User: A lone tryptophan, in a loop between a proline and an arginine, marks this site on the UPF0235 protein AKJ40_00165 from candidate division MSBL1.

The target sequence, possibly one domain, is MLKQEDNGVVVNLKVIPNSQKFEIKDVNPWRKKLRISVSSSPEDGKANQELLDGLETVLGSKVDIVSGVKSREKQIVVRDVPIDEVIEKLGLRDFISDF

The starting antibody Fv is VH: EVQLVESGGGLVQPGGSLRLSCAASGFTFSSRYMHWVRQAPGKGLEWVAYIHKGRSSTDYADSVKGRFTISADTSKNTAYLQMNSLRAEDTAVYYCSRMNIGPNGSVVIDYWGQGTLVTVSS VL: DIQMTQSPSSLSASVGDRVTITCRASQAIGDDLAWYQQKPGKAPKLLIYAASTLQSGVPSRFSGSGSGTDFTLTISSLQPEDFATYYCQSNYNGLTFGQGTKVEIK

Backbone model:
């Protein structure tokens, strides 16, 4: 779901377009995805741009799509932020904890 | 510290009803998957039901569907299992448990209550 | 649905023995497997998650290995407190427990 790599923290996502707002929703433990809603339609890359803008605002760092550009299931990378800080800034401590 | 305390077990006749409670402390349980897992005397562990209150998500094992209802009261940080139309095969220790999810997506039951015994017998 | 099959269902061993318990998944589950220990009259306790990662506070004589469909829990030198029942549990597409392996004193 989240993994520290050499080039940043890789995050597996499910994007829910056509929602009321950009929002980090929760985790799906069965599919191992972070769920994020966006208000944009999936057409013309609008959902992707809203996703990246929202994540970069929350994380304070560069975010790129690594795979799934045309899919609701995406992999993104967060640059220059440690994994524990990514978890905290995304508000995931209610769902994810250290073992 | 995380604590889970089950209550409501006892002796009941076949066809009867019981309601189990799981009082949680040390975390906000509405943002987590909470489970009931049971163990018949001398047998293995069997998952019964889960609830994620924040996602309004529940599910049940086939053996209890239509007879058991899982619910939660977030103001009391408490989960419930309403058990109706009880059968002898429902006799078990019922554990309340918390599912934890690691950053990589690993899923475990990291905290278990001590269990409450339900005996269904004439 | 994933089915988890443990072997053996029970075994007898002496203190100091090396004990090996296996768990087989009905389909590939990667490393989405946990091991639990349960002593009589007690709730289960997490030992190992992600197939091979020891939970905090678990003695190093416990180890886990495997991926895909075949998994192993090993106790390198059995201690008196290790006589218990052990369960594997899949977490790939839901919670499914193996039927358990009872480890008894010889």
């Amino acid at each position: 779901m989240l993994k520290q790599e050499d080039n940043g923290v890789v995050v597996n996502l499910k994007v829910i377009p056509n929602s009321q707002k950009f929002e980090i929703k929760d985790v799906n433990p069965w599919r191992k995805k972070l769920r994020i809603s966006v208000s944009s339609s999936p057409e013309d890359g609008k959902a992707n741009q809203e996703l990246l803008d929202g994540l970069e605002t929350v994380l304070g760092s560069k975010v790129d799509i690594v795979s799934g550009v045309k899919s609701r299931e995406k992999q993104i990378v967060v640059r220059d932020v440690p994994i524990d800080e990514v978890i905290e800034k995304l508000g995931l401590r209610d769902f994810i904890s250290d073992f | 510290e995380v604590q889970l305390v089950e209550s409501g077990g006892g002796l009941v006749q076949p066809g009867g009803s019981l309601r189990l409670s799981c009082a949680a402390s040390g975390f906000t349980f509405s943002s987590r998957y909470m489970h009931w897992v049971r163990q018949a005397p001398g047998k293995g562990l069997e998952w019964v039901a889960y609830i994620h209150k924040g996602r309004s998500s529940t599910d049940y094992a086939d053996s209890v569907k239509g007879r058991f209802t899982i619910s939660a009261d977030t103001s009391k940080n408490t989960a419930y299992l309403q058990m109706n139309s009880l059968r002898a095969e429902d006799t078990a220790v019922y554990y309340c448990s918390r599912m934890n999810i690691g950053p990589n997506g690993s899923v475990v039951i990291d905290y278990w209550g001590q269990g409450t015994l339900v005996t269904v017998s004439s | 649905d994933i089915q988890m099959t443990q072997s053996p269902s029970s075994l007898s061993a002496s203190v100091g023995d090396r004990v090996t318990i296996t768990c087989r998944a009905s389909q590939a589950i990667g490393d989405d497997l946990a091991w639990y220990q349960q002593k009589p009259g007690k709730a289960p306790k997490l030992l190992i998650y992600a197939a091979s990662t020891l939970q905090s506070g678990v003695p190093s004589r416990f180890s886990g290995s495997g991926s895909g469909t075949d998994f192993t829990l090993t106790i390198s030198s059995l201690q008196p407190e290790d006589f218990a029942t052990y369960y594997c549990q899949s977490n790939y597409n839901g919670l499914t427990f193996g039927q358990g392996t009872k480890v008894e004193i010889k």

How should I read the substitutions?

Advisor: Every structure here is modelled, and every verdict on binding comes from a prediction, not a measurement. Numbering is sequential along each chain. Antibody residues are marked HC (heavy chain) or LC (light chain); unmarked residues are the target's. Each step modifies the incumbent, the best design so far.

User: What does HC N100Y/LC Y49F/LC G94W do?

Advisor: It ranks worse, with no reliable pose. Beforehand, HC Asn100 hydrogen-bonds to Ser97 and joins LC Tyr49 against Phe99, while LC Gly94 grazes Trp30. No single substitution can be blamed.

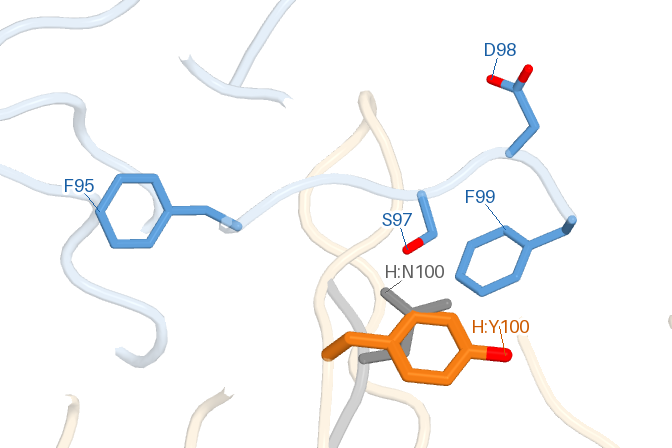
HC N100Y near Ser97 and Phe99, with the old side chain gray, the new one orange and target residues blue. Here and below, any dashes link polar atoms that lie close in one sampled model; the description keeps to bonds found in a majority of the models.

User: And HC S31A, in CDR-H1?

Advisor: That is a predicted loss. Serine rests against Asp94, which alanine hardly reaches. The hydroxyl probably suits this acidic neighbor.

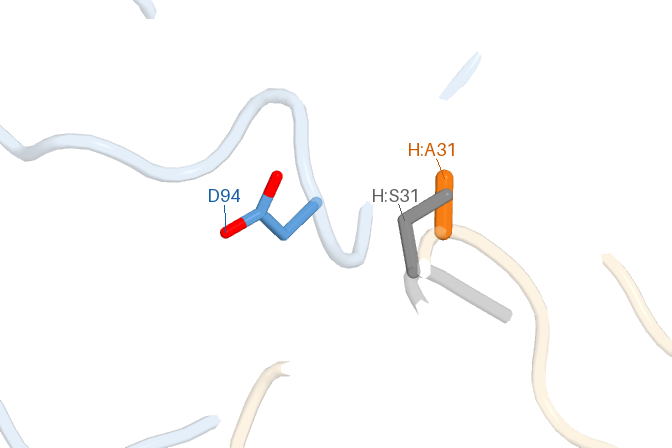
HC S31A beside Asp94, with the old binder overlaid on the new pose.

User: HC I101L, in CDR-H3?

Advisor: It ranks better and becomes the incumbent. Leucine keeps the Pro29 contact and the backbone hydrogen bond with Ser97, and adds Met1. HC Tyr33, HC His35 and HC His52 gain contacts with Phe95, Trp30 and Asp94 respectively, so the different branching may let the interface settle.

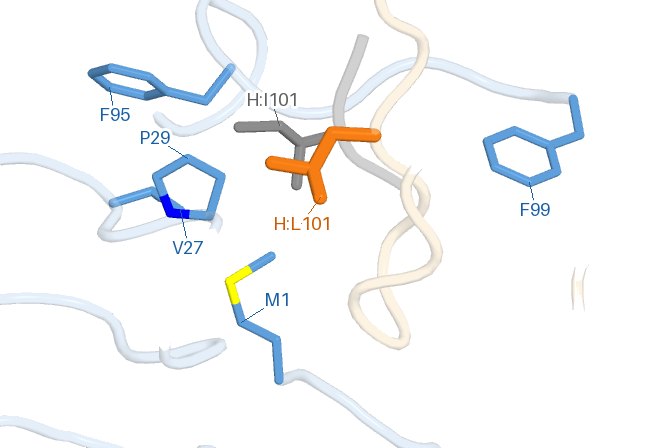
HC I101L among Met1, Pro29 and Phe95.

User: HC S106F, in the same loop?

Advisor: A large loss is predicted. Both residues lie against Phe99, so the contacts leave this unexplained, though the ring may be too bulky.

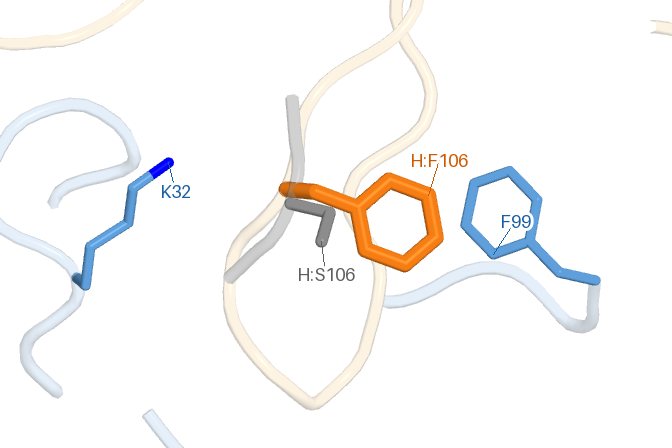
HC S106F near Lys32 and Phe99.

User: What about HC H52Y/LC G94L?

Advisor: The pair ranks far worse and yields no trustworthy pose. HC His52, in CDR-H2, bonds to the Asp94 backbone and touches Phe95, while LC Gly94 sits by Trp30. Either enlargement could crowd the site.

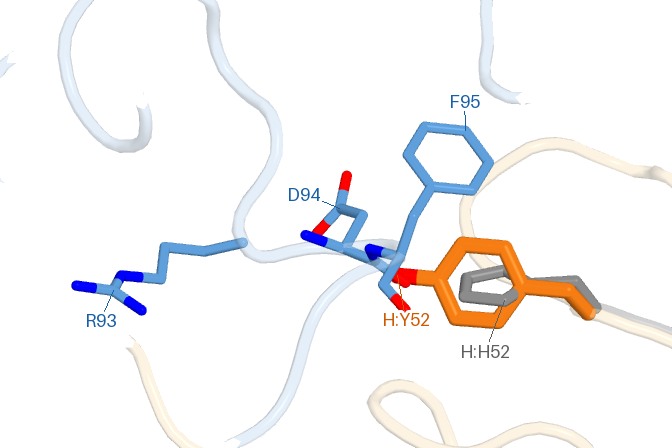
HC H52Y overlaid on the earlier pose, near Asp94 and Phe95.

User: LC N91M, in CDR-L3?

Advisor: It is predicted to be strongly deleterious, and the pose becomes uncertain. Asparagine contacts Trp30 and hydrogen-bonds to Lys32. A longer, nonpolar chain may fit poorly between them.

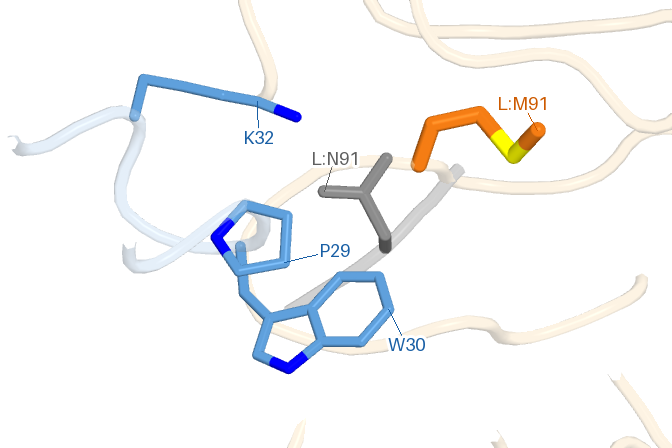
LC N91M overlaid on the earlier pose, near Trp30 and Lys32.

User: How does HC Y33R/L101R fare?

Advisor: It ranks far worse, without a dependable pose. HC Tyr33 covers Pro29 and Phe95, and HC Leu101 covers Met1 and Pro29. That nonpolar patch presumably accommodates positive charges badly.

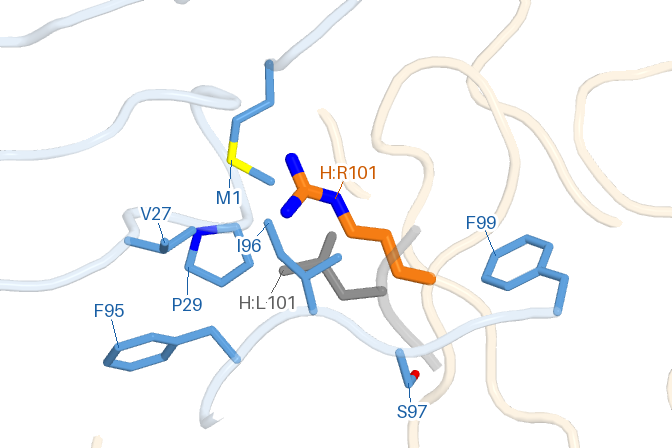
HC L101R overlaid on the earlier pose, near Met1, Pro29 and Phe95.

User: HC R32H/LC Y92D?

Advisor: The prediction is a large loss, with no convincing placement. HC Arg32 only brushes Ser97, whereas LC Tyr92 lies against Arg31 and bonds to it through its backbone. Aspartate could complement Arg31, but this pair shows no such benefit.

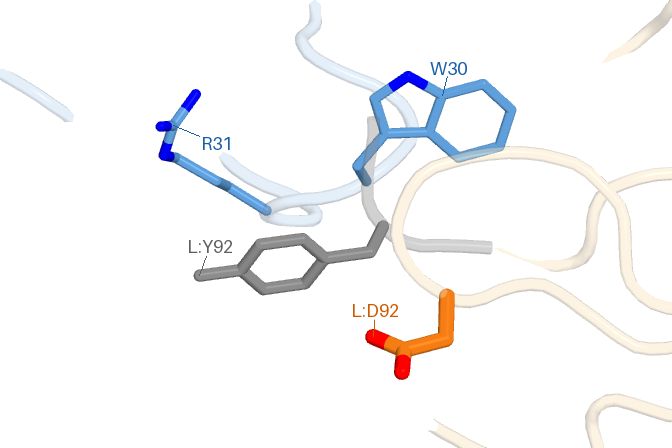
LC Y92D near Trp30 and Arg31.

User: And LC G94W alone?

Advisor: It ranks worse. The new ring meets Trp30 and LC Asn93 gains a backbone bond there, but Arg31 loses its packing with LC Tyr92 and its hydrogen bond with LC Asn93. The trade appears unfavorable.

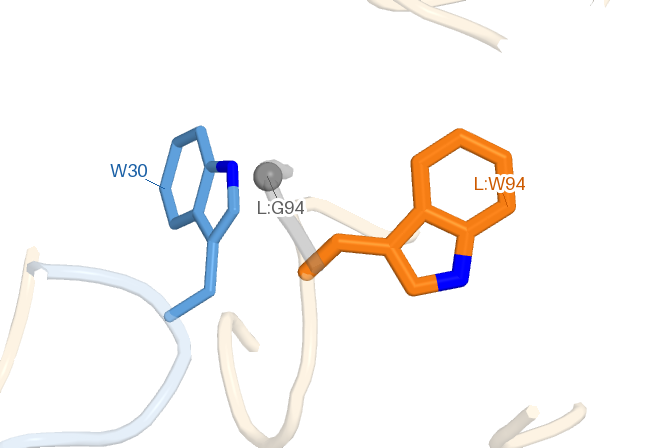
LC G94W beside Trp30, with the old binder overlaid on the new pose.

User: LC Y92L/G94Q?

Advisor: This ranks far worse. Glutamine reaches Trp30, but leucine gives up the tyrosine's hold on Arg31 and only skims Trp30 and Lys32. LC Asn93 again swaps Arg31 for Trp30, and HC Ser106 leaves Phe99.

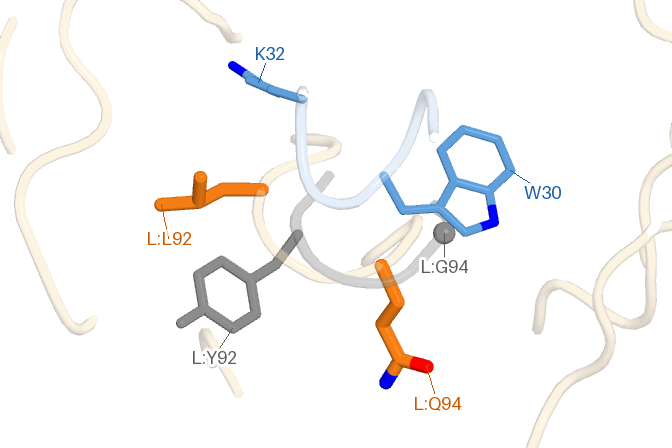
LC Y92L/G94Q near Trp30 and Lys32, with the old binder overlaid on the new pose.

User: HC N100I/V107D?

Advisor: A large predicted loss follows, and no pose is credible. Isoleucine lacks the amide that lets HC Asn100 bond to Ser97, and aspartate puts charge where valine grazes Pro29 and Lys32. Either could matter.

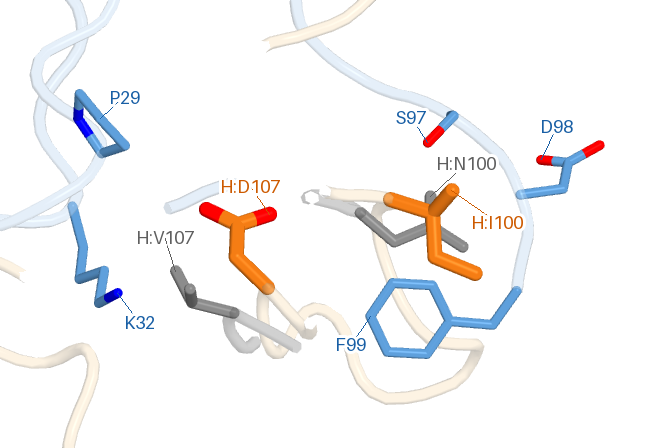
HC N100I/V107D overlaid on the earlier pose, near Pro29, Lys32 and Ser97.

User: What happens with HC P103R/LC L95S?

Advisor: It is predicted to be beneficial, and both substitutions carry forward. Arginine keeps proline's backbone bond with Leu2 and its contacts with Ile87 and Ile96, adding salt bridges to Asp84 and Asp98 despite nearby Arg93. Serine, like leucine, touches Trp30, and HC Val107 now does too. This step cannot divide the credit.

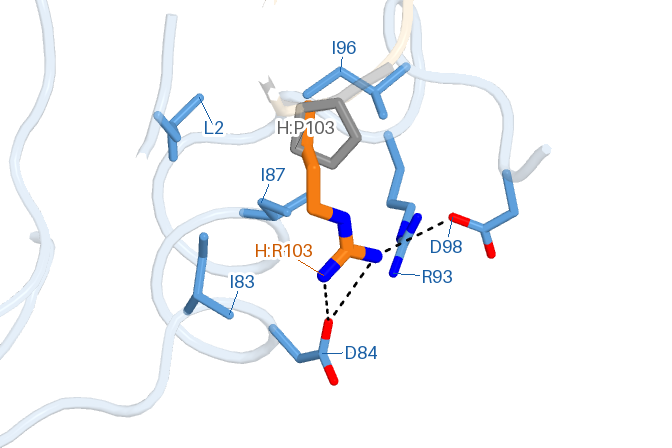
HC P103R among Asp84, Ile87, Arg93, Ile96 and Asp98.

User: HC S106A/HC V107I/LC N91T?

Advisor: The trio ranks better and is the new incumbent. HC Ala106 stays on Phe99, HC Ile107 on Pro29 and Trp30, and LC Thr91 on Trp30, though without the bond to Lys32. Contacts are lost rather than gained, so a snugger nonpolar fit is only a guess.

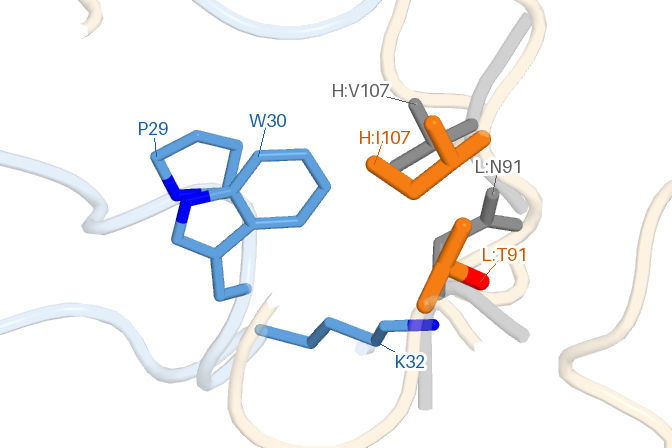
HC V107I/LC N91T around Pro29, Trp30 and Lys32.

User: HC Y33F/G102D/I107T?

Advisor: It is predicted to be strongly deleterious. Phenylalanine drops tyrosine's bond to the Val27 backbone, aspartate meets Phe99 where glycine made little contact, and threonine exchanges Pro29 packing for hydrogen bonds to Pro29 and Lys32. HC Arg103 also loses its backbone bond with Leu2. The new polar contacts apparently fail to compensate.

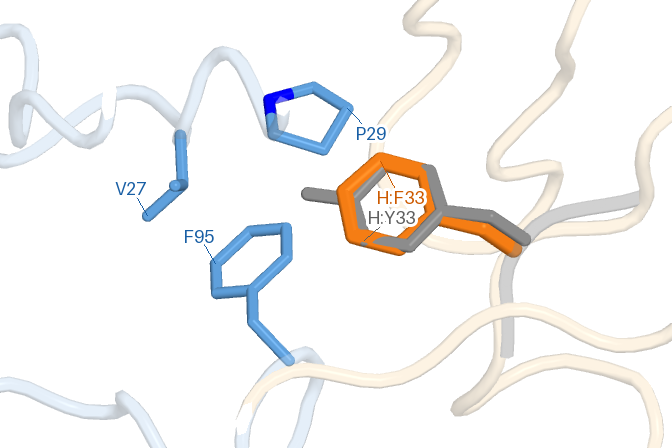
HC Y33F near Val27, Pro29 and Phe95.

User: HC G102L/G105D?

Advisor: The predicted effect is neutral, so the incumbent stays. Leucine adds contact with Asp98. Aspartate replaces glycine's backbone bond to Lys32 with packing there and a bond to the Met1 backbone, while HC Arg103 loses its bond with Leu2.

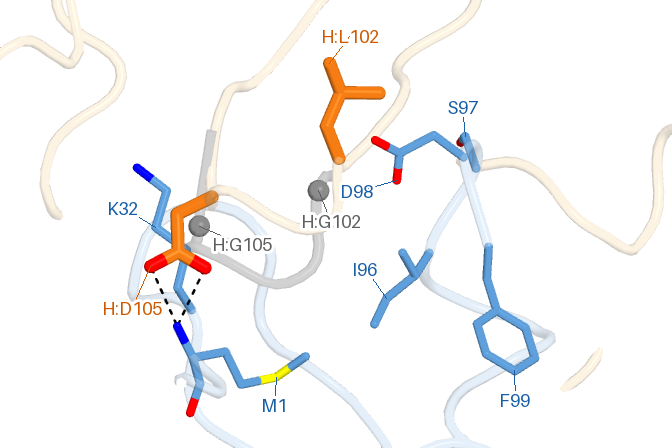
HC G102L/G105D near Met1, Lys32 and Asp98.

User: And HC G105D by itself?

Advisor: It ranks worse. Aspartate makes the same exchange, and HC Arg103 loses both the Leu2 bond and the Asp98 salt bridge. HC Leu102 therefore seems to offset this cost in the previous step.

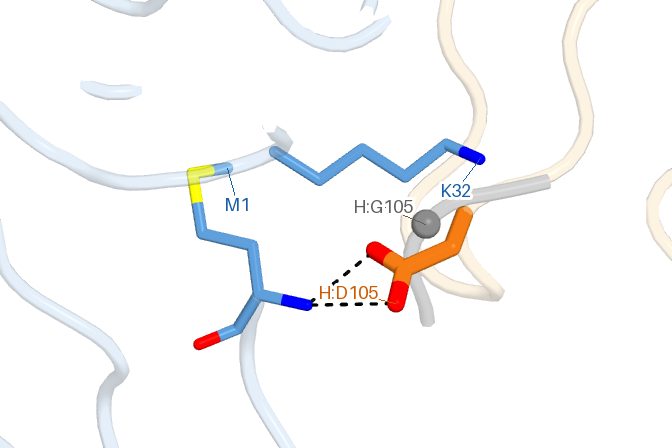
HC G105D near Met1 and Lys32.

User: LC S95L, restoring the starting residue?

Advisor: The reversion ranks far worse. Leucine still touches Trp30, but HC Trp47 loses Trp30, HC Tyr33 loses Phe95, and HC Tyr50 loses its bond to Asn28. The smaller serine probably lets this loop seat against the heavy chain, and may contribute to the earlier HC P103R/LC L95S gain.

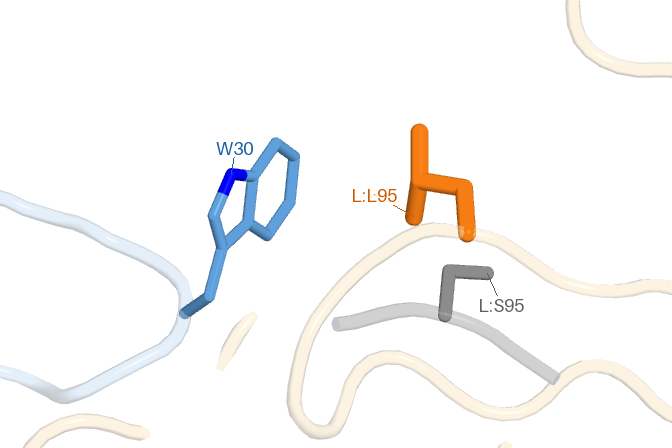
LC S95L beside Trp30.

User: HC S57Y/L101I?

Advisor: That gives a predicted loss. Tyrosine trades serine's Asp26 contact for Asn28, Pro29 and Arg35, while HC Tyr50 loses Asn28. Isoleucine keeps the Ser97 backbone bond and adds Met1 and Pro29, yet it also ranks below leucine in the earlier direct comparison, so the tyrosine need not be responsible.

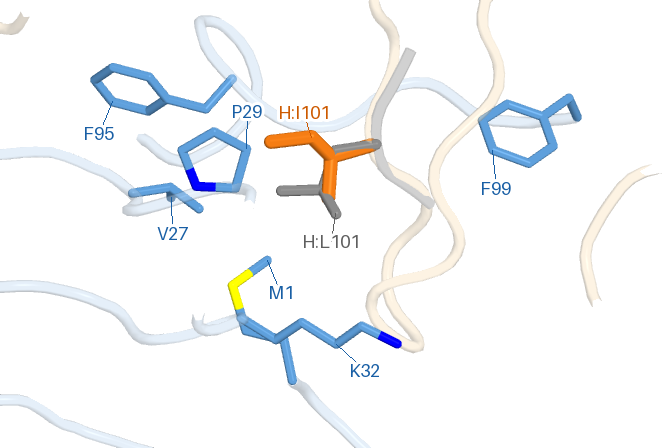
HC L101I near Met1, Pro29 and Phe95.

User: Which design comes out best overall?

Advisor: The one carrying HC I101L/P103R/S106A/V107I and LC N91T/L95S. It ranks far better than the start, and its interface is predicted with confidence.

Its sequence is VH: EVQLVESGGGLVQPGGSLRLSCAASGFTFSSRYMHWVRQAPGKGLEWVAYIHKGRSSTDYADSVKGRFTISADTSKNTAYLQMNSLRAEDTAVYYCSRMNLGRNGAIVIDYWGQGTLVTVSS VL: DIQMTQSPSSLSASVGDRVTITCRASQAIGDDLAWYQQKPGKAPKLLIYAASTLQSGVPSRFSGSGSGTDFTLTISSLQPEDFATYYCQSTYNGSTFGQGTKVEIK

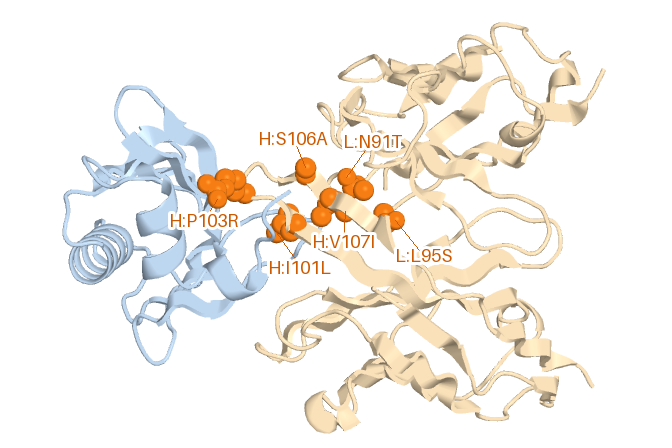
The final complex, with the target pale blue, the binder pale orange and the changed side chains as orange spheres.

User: What does this target want from a binder?

Advisor: The predictions favor enclosing Pro29 and Trp30 with aromatic and nonpolar side chains: HC Tyr33, HC Trp47, HC Tyr50, HC Met99 and HC Ile107. Small polar residues, LC Thr91 and LC Ser95, complete that pocket.

Along CDR-H3, they favor HC Leu101 with its backbone bond to Ser97, and a small HC residue 106 joining HC Asn100, HC Val108 and LC Tyr49 around Phe99. HC Arg103 suits the mixed patch of Ile87, Ile96, Asp84 and Asp98, although its effect is never isolated. Salt bridges from HC Arg55 to Asp94 and from LC Asp32 to Lys32 also support the modelled interface.

They disfavor bulk at HC 106 and LC 91, 94 and 95, alanine at HC 31, and aspartate alone at HC 105. Charged residues against Pro29 also look risky, though that evidence comes only from combined substitutions.